# Substitutions in a minibinder against a methyltransferase-related protein

The target is a bacterial methylated-DNA--protein-cysteine methyltransferase-related protein.

Target sequence: MANVDRPFEAVWKIVKKIPRGRVATYGQISQLIGRRLTPVGVGWAIRAAGDDRIPWQRVVNASGGISTDDQHPGLQRAMLEAEGVRFERDGRIDLARYGWKPRLR

Starting minibinder sequence: DSLLRFLRWLGRQPQALITAREALYLIELTVERVRRSPPSSRAARRSYRRYFEGWVERARDKGILTDDDVRRGLRAFDRALRRLAA

All structures, contacts and changes in binding described here are computed predictions rather than laboratory measurements.

## Design 1

With the starting binder as the current lead, what is the binding outcome of Glu22→Arg in its second helix?

Prediction: A large reduction. Glu22 lies against the target's Leu37 and Thr38 and hydrogen-bonds to the side chain and backbone of Thr38. With arginine, the binder cannot be placed reliably on the target. Glutamate accepts hydrogen bonds whereas arginine donates them, so the substitution probably breaks the attachment to this target loop. The current lead stands.

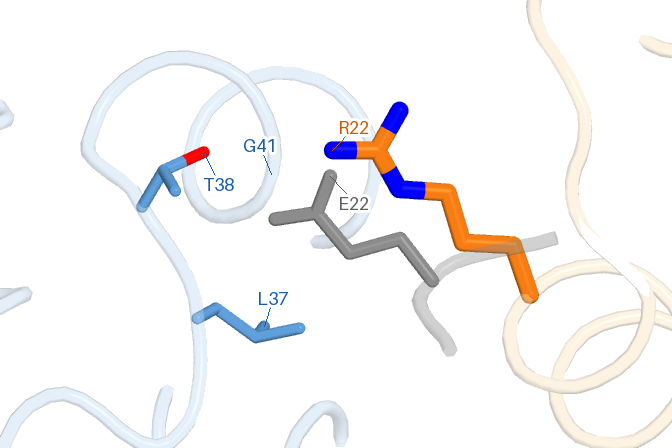
Glu22→Arg is shown with the old side chain in gray, the new one in orange, and the target's Leu37, Thr38 and Gly41 in blue. Throughout, dashed lines are the polar contacts of just the one model drawn; a bond that most other predictions lack is treated as absent in the text.

## Design 2

Does Leu26→Asp, in the second helix, make this binder stickier to the target?

Prediction: No, far less sticky. Leu26 touches the aromatic rings of the target's Phe8 and Trp44, while the aspartate variant finds no convincing fit. Burying a carboxylate among nonpolar rings strips away its water without supplying a polar partner, a likely reason for the loss. Leucine stays.

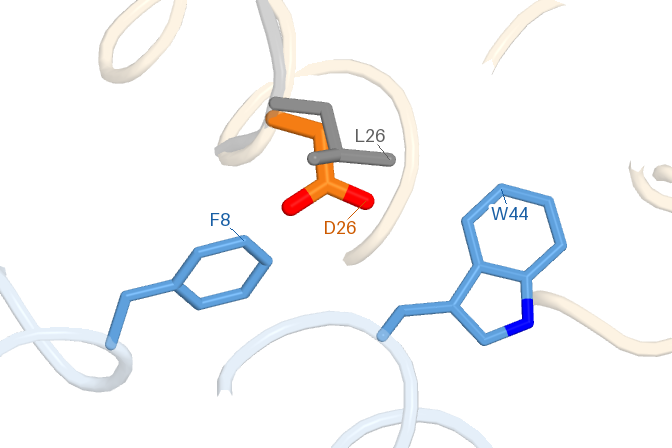
Leu26→Asp is overlaid on the current lead's pose beside the target's Phe8 and Trp44.

## Design 3

Should you expect Leu10→Trp, in the binder's first helix, to boost binding?

Prediction: No, expect a steep decline. Leu10 rests against the target's Trp44, and with tryptophan in its place the arrangement of the complex becomes uncertain. Both side chains are hydrophobic, which suggests that the larger ring system simply lacks room. The substitution is dropped.

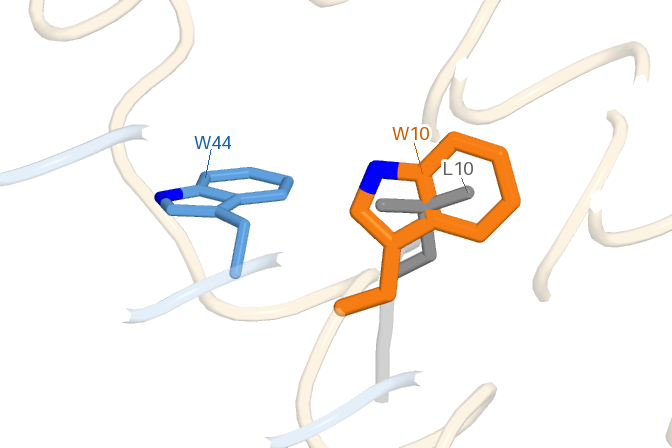
Leu10→Trp appears next to the target's Trp44.

## Design 4

What happens to binding with Trp9→Arg in the binder's first helix?

Prediction: A large reduction. Trp9 lies against the target's Trp44 and Arg47, and no dependable contacts can be assigned to its replacement. Arginine gives up a broad aromatic surface and would bring a positive charge near that of Arg47, both plausible costs. The current lead is unchanged.

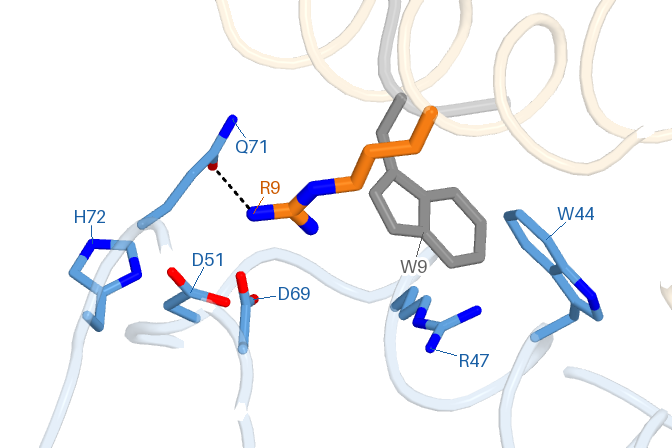
Trp9→Arg is shown among target residues including Trp44, Arg47, Asp51 and Asp69.

## Design 5

Does Trp9→Ser, at the same position, make the binder stickier?

Prediction: No, less sticky, though the drop is milder than with arginine. Tryptophan's packing against the target's Trp44 and Arg47 again gives way to an ill-defined complex. Losing the large ring probably hurts both variants, while small, neutral serine may escape an added charge penalty. Trp9 is retained.

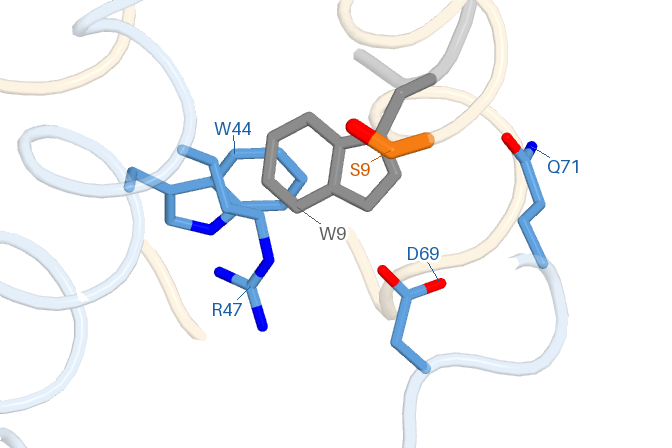
Trp9→Ser is drawn with the target's Trp44, Arg47, Asp69 and Gln71.

## Design 6

Is Glu28→Leu, in the binder's second helix, likely to boost binding?

Prediction: No, expect a sharp decline. Glu28 has no lasting contact with the target, yet the leucine variant has no trustworthy bound position. The contacts do not explain this result. The current lead keeps glutamate.

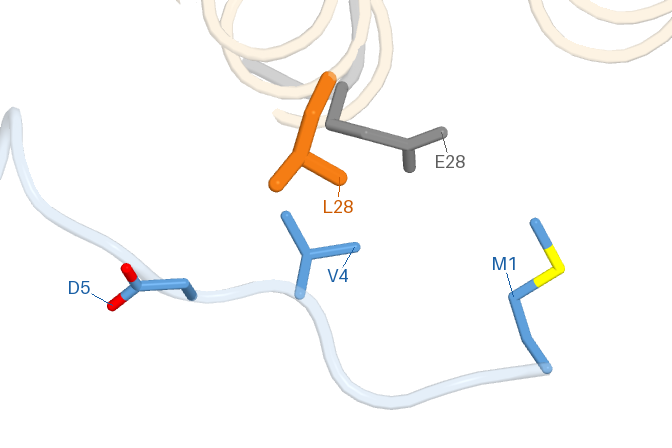
Glu28→Leu is superimposed on the current lead's pose, with the target's Met1, Val4 and Asp5.

## Design 7

What is the binding outcome of Arg33→Tyr, farther along the binder's second helix?

Prediction: A large reduction. Arg33 hydrogen-bonds to the backbone of the target's Ala48, whereas the tyrosine variant's placement is unresolved. A long, flexible arginine suits reaching a backbone carbonyl, and a hydroxyl on a rigid ring may be unable to match that geometry. Tyrosine is not carried forward.

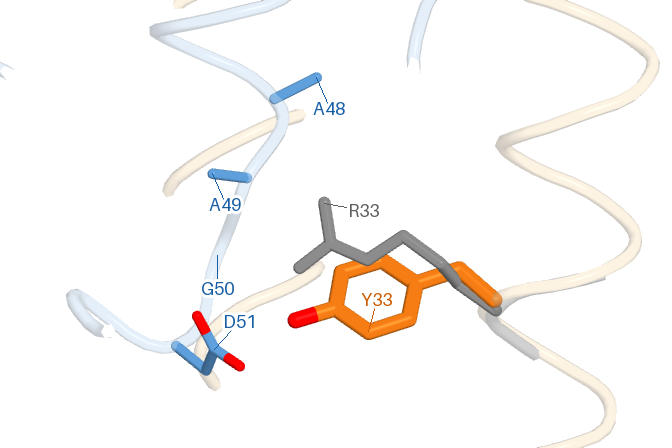
Arg33→Tyr is laid over the current lead's pose near the target's Ala48, Ala49, Gly50 and Asp51.

## Design 8

Does Phe6→His, in the first helix, help the binder stick to the target?

Prediction: No, it is much less sticky. The binder's Phe6 sits against the target's Arg47 and Ala48, but with histidine no clear binding mode emerges. Histidine's smaller, more polar ring is probably a poorer cover for alanine's methyl group and the hydrocarbon part of arginine. Phenylalanine remains.

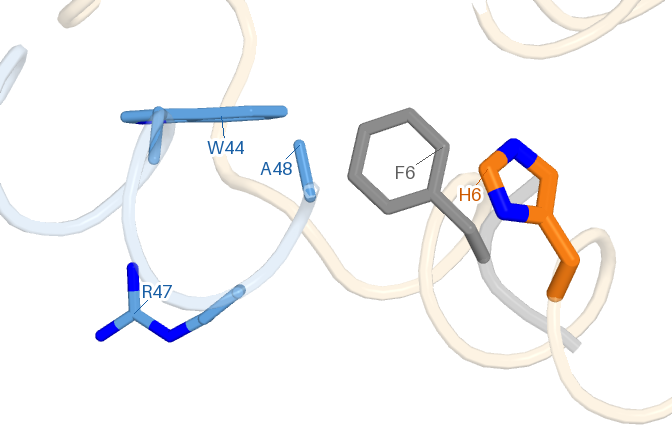
Phe6→His is shown beside the target's Trp44, Arg47 and Ala48.

## Design 9

Should you expect a boost in binding from Arg33→Leu in the binder's second helix?

Prediction: No, expect a large decline. Leucine's side chain cannot make arginine's hydrogen bond to the backbone of the target's Ala48, and the variant does not settle into a credible complex. Together with the tyrosine result, this suggests that the position needs a long hydrogen-bond donor. Arg33 stays.

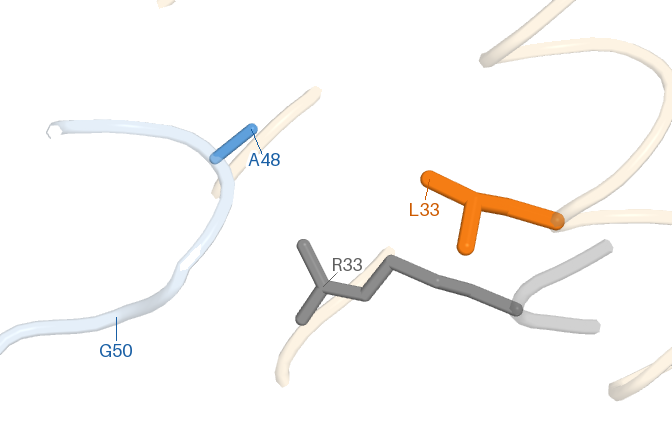
Arg33→Leu appears with the target's Ala48 and Gly50.

## Design 10

How does binding respond to Gln13→Met, in the loop after the binder's first helix?

Prediction: A large reduction. Gln13 leans on the target's Trp44, and where methionine would sit is uncertain. A more hydrophobic neighbour might seem to suit tryptophan, so the packing contact alone does not account for the loss. Glutamine's polar amide may matter to the loop, and the current lead keeps it.

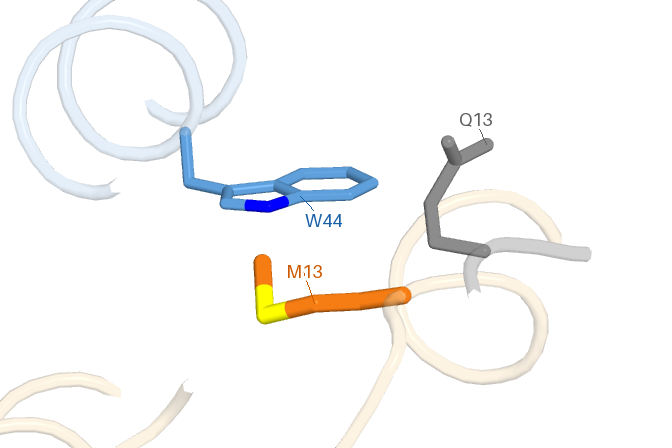
Gln13→Met is drawn beside the target's Trp44.

## Design 11

Does Ile18→Phe, in the same loop, make the binder stickier?

Prediction: No, far less sticky. Ile18 contacts the target's Trp44, but the phenylalanine variant lacks a reliable docking position. A flat, bulky ring may not fit a space that suits a compact, branched side chain. The substitution is set aside.

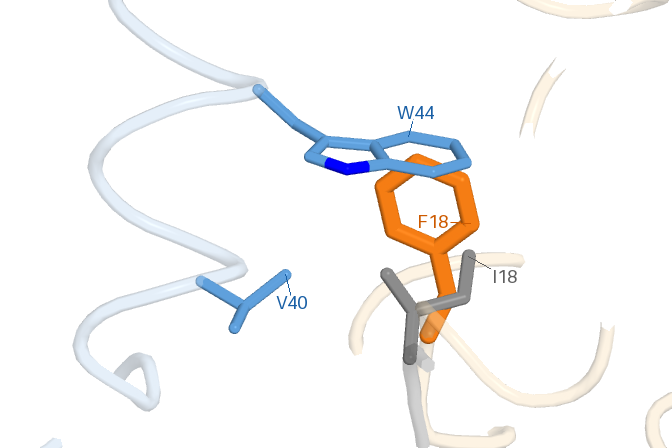
Ile18→Phe is overlaid on the current lead's pose with the target's Val40 and Trp44.

## Design 12

Should Phe6→Met, in the binder's first helix, be expected to boost binding?

Prediction: No, expect a steep decline. Phenylalanine covers the target's Arg47 and Ala48, while methionine leaves the interface poorly defined. Since neither a polar ring nor a flexible nonpolar chain stands in for it, the site seems to favor a side chain that is both aromatic and hydrophobic. The binder keeps Phe6.

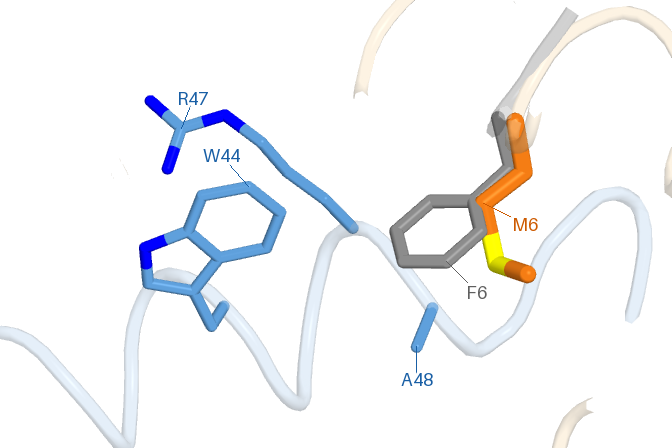
Phe6→Met is shown with the target's Trp44, Arg47 and Ala48.

## Design 13

What is the binding outcome of Thr19→Lys, in the loop leading into the binder's second helix?

Prediction: A large reduction. Thr19 only grazes the target's Thr38, and the lysine variant cannot be positioned with any assurance. So slight a contact explains little, although threonine just before a helix often caps it, a role that lysine would fill poorly. The current lead stands.

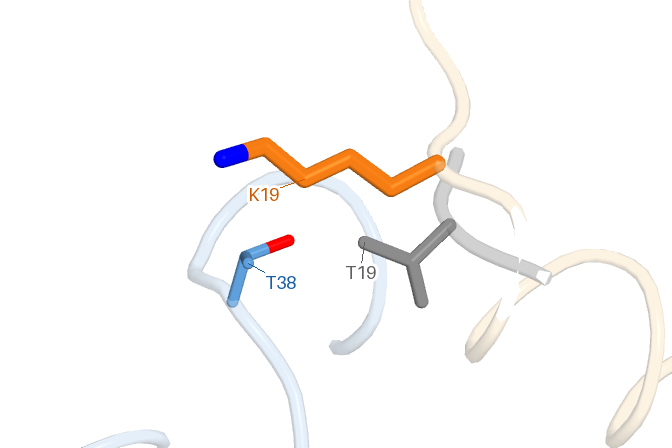
Thr19→Lys appears near the target's Thr38.

## Design 14

Is the binder stickier with the loop substitution Ile18→Val?

Prediction: No, much less sticky. Isoleucine reaches the target's Trp44, and trimming it by a single carbon leaves the bound arrangement in doubt. With both smaller valine and larger phenylalanine disfavored, this position appears to need a close match in size and shape. Ile18 is retained.

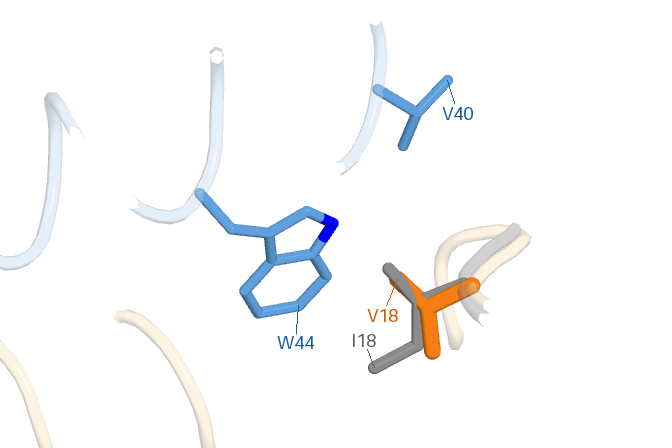
Ile18→Val is drawn with the target's Val40 and Trp44.

## Design 15

Should you expect Leu29→Ala, in the binder's second helix, to boost binding?

Prediction: Yes, a boost is likely. Leu29 touches the target's Phe8 and Trp12, and alanine keeps only the contact with Phe8. Elsewhere, the binder's Ser2 parts from the target's Gly50.

Lost contacts do not by themselves explain a gain. One possibility is that leucine crowds the target's aromatic rings, whereas alanine, which is small and readily forms helices, lets the second helix sit more comfortably. This design becomes the current lead, and Ala29 is carried forward.

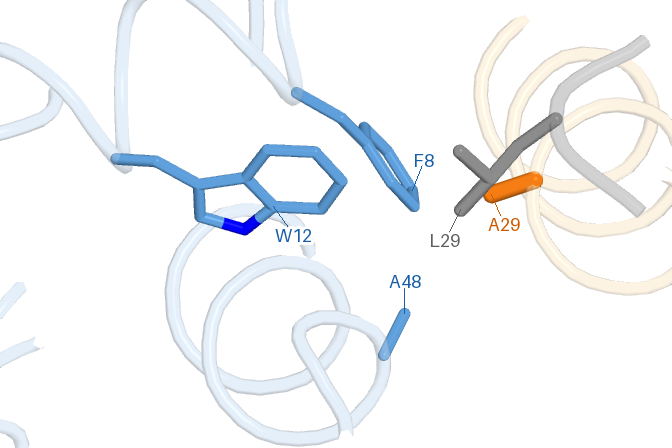
Leu29→Ala is shown beside the target's Phe8, Trp12 and Ala48.

## Design 16

What does Lys62→Glu, in the binder's third helix, do to binding?

Prediction: An improvement. Neither lysine nor glutamate holds a contact with the target here, but the binder's loop residue Leu17 now meets the target's Trp44. The effect is presumably indirect: reversing a charge in this arginine-rich binder may ease internal repulsion or subtly shift the loop. This design, carrying Ala29 and Glu62, becomes the current lead.

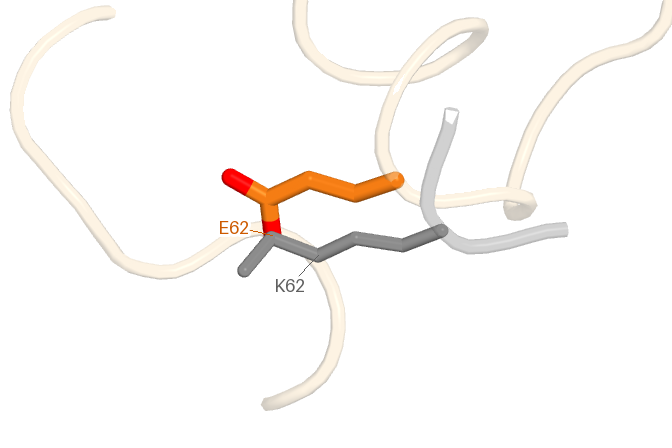
Lys62→Glu is shown with no target residue near enough to be drawn.

## Design 17

With Ala29 and Glu62 in place, does the loop substitution Ile18→Phe make the binder stickier?

Prediction: No, again far less sticky. Isoleucine's contact with the target's Trp44 gives way to a complex with no well-defined geometry. The same result in a different background suggests a local mismatch of shape that the other substitutions do not relieve. The current lead keeps Ile18.

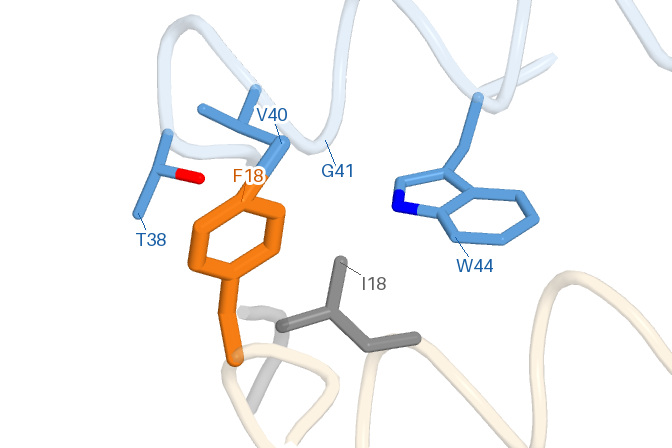
Ile18→Phe appears with the target's Thr38, Val40, Gly41 and Trp44.

## Design 18

Is a boost in binding likely from Leu10→Val in the binder's first helix?

Prediction: No, expect no meaningful change. Valine rests against the target's Trp44, as leucine does. The binder's Ile18 gains a contact with the target's Val40, while the binder's Tyr25 loses touch with the target's Leu37, changes that may offset each other. Position 10 seems to tolerate a smaller aliphatic residue better than bulky tryptophan, although tryptophan was tried in the starting binder. The current lead retains leucine.

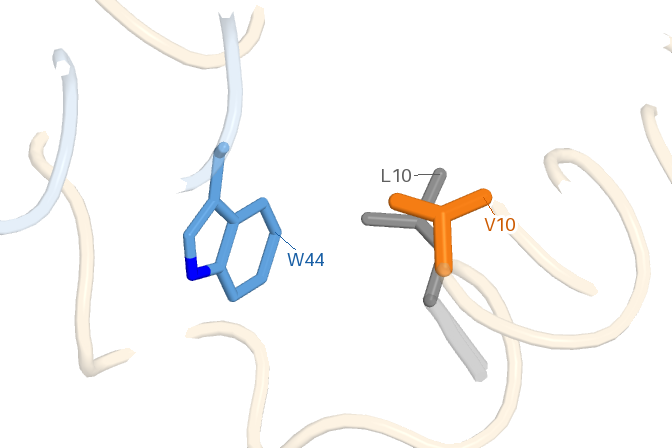
Leu10→Val is drawn next to the target's Trp44.

## Design 19

What is the binding outcome of Gln15→Pro, in the loop between the binder's first and second helices?

Prediction: An improvement. Gln15 merely brushes the target's Trp44, and proline makes no persistent target contact. New interactions appear elsewhere: the binder's Arg12 forms a salt bridge with the target's Asp70, and Trp55 in the binder's third helix meets the target's Trp44. Proline restricts the backbone, so it may hold the loop in a shape that presents these residues better. This design becomes the current lead.

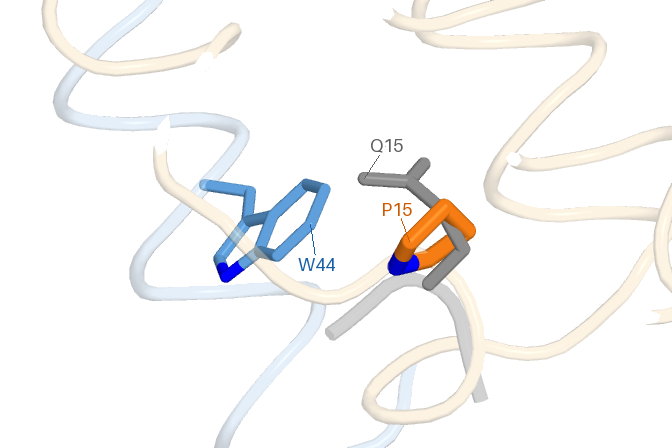
Gln15→Pro is shown with the target's Trp44.

## The best design overall

Design 19 ranks highest. It combines Leu29→Ala, Lys62→Glu and Gln15→Pro, has a confidently modelled interface, and is predicted to bind far better than the starting binder.

Final sequence: DSLLRFLRWLGRQPPALITAREALYLIEATVERVRRSPPSSRAARRSYRRYFEGWVERARDEGILTDDDVRRGLRAFDRALRRLAA

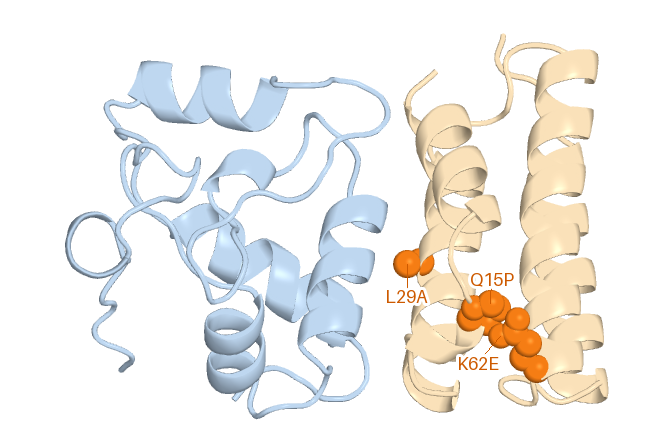
The whole final complex is shown with the target in pale blue, the binder in pale orange, and the binder's substituted Pro15, Ala29 and Glu62 side chains as orange spheres.

## What this target wants from a binder

The predictions favor a closely fitted, mostly nonpolar surface around the target's Trp44, supplied by the binder's Trp9, Leu10, Gln13, Leu17, Ile18, Leu26 and Trp55. Among the residues tried, they prefer tryptophan at binder position 9, leucine or valine at 10, glutamine at 13, isoleucine at 18 and leucine at 26. On the flanks, they favor phenylalanine at 6 against the target's Arg47 and Ala48, and a small alanine at 29 against the target's Phe8.

They also favor polar side chains that reach the target's backbone: the binder's Glu22 as an acceptor at Thr38, and its Arg33 as a donor at Ala48. In the final model, the binder's Arg5 and Arg12 form salt bridges with the target's Asp51 and Asp70, respectively, and its Tyr25 covers the target's Pro7, Phe8 and Leu37, though no substitution tests these roles. Binder positions with little or no target contact matter too, with Pro15, Thr19, Glu28 and Glu62 each preferred to the alternative tried.

The changes to avoid in the binder, according to the predictions, are adding charge at 9 or 26, adding bulk at 10, 18 or 29, shrinking 9 or 18, giving up the nonpolar ring at 6, and replacing the hydrogen-bonding side chains at 22 and 33.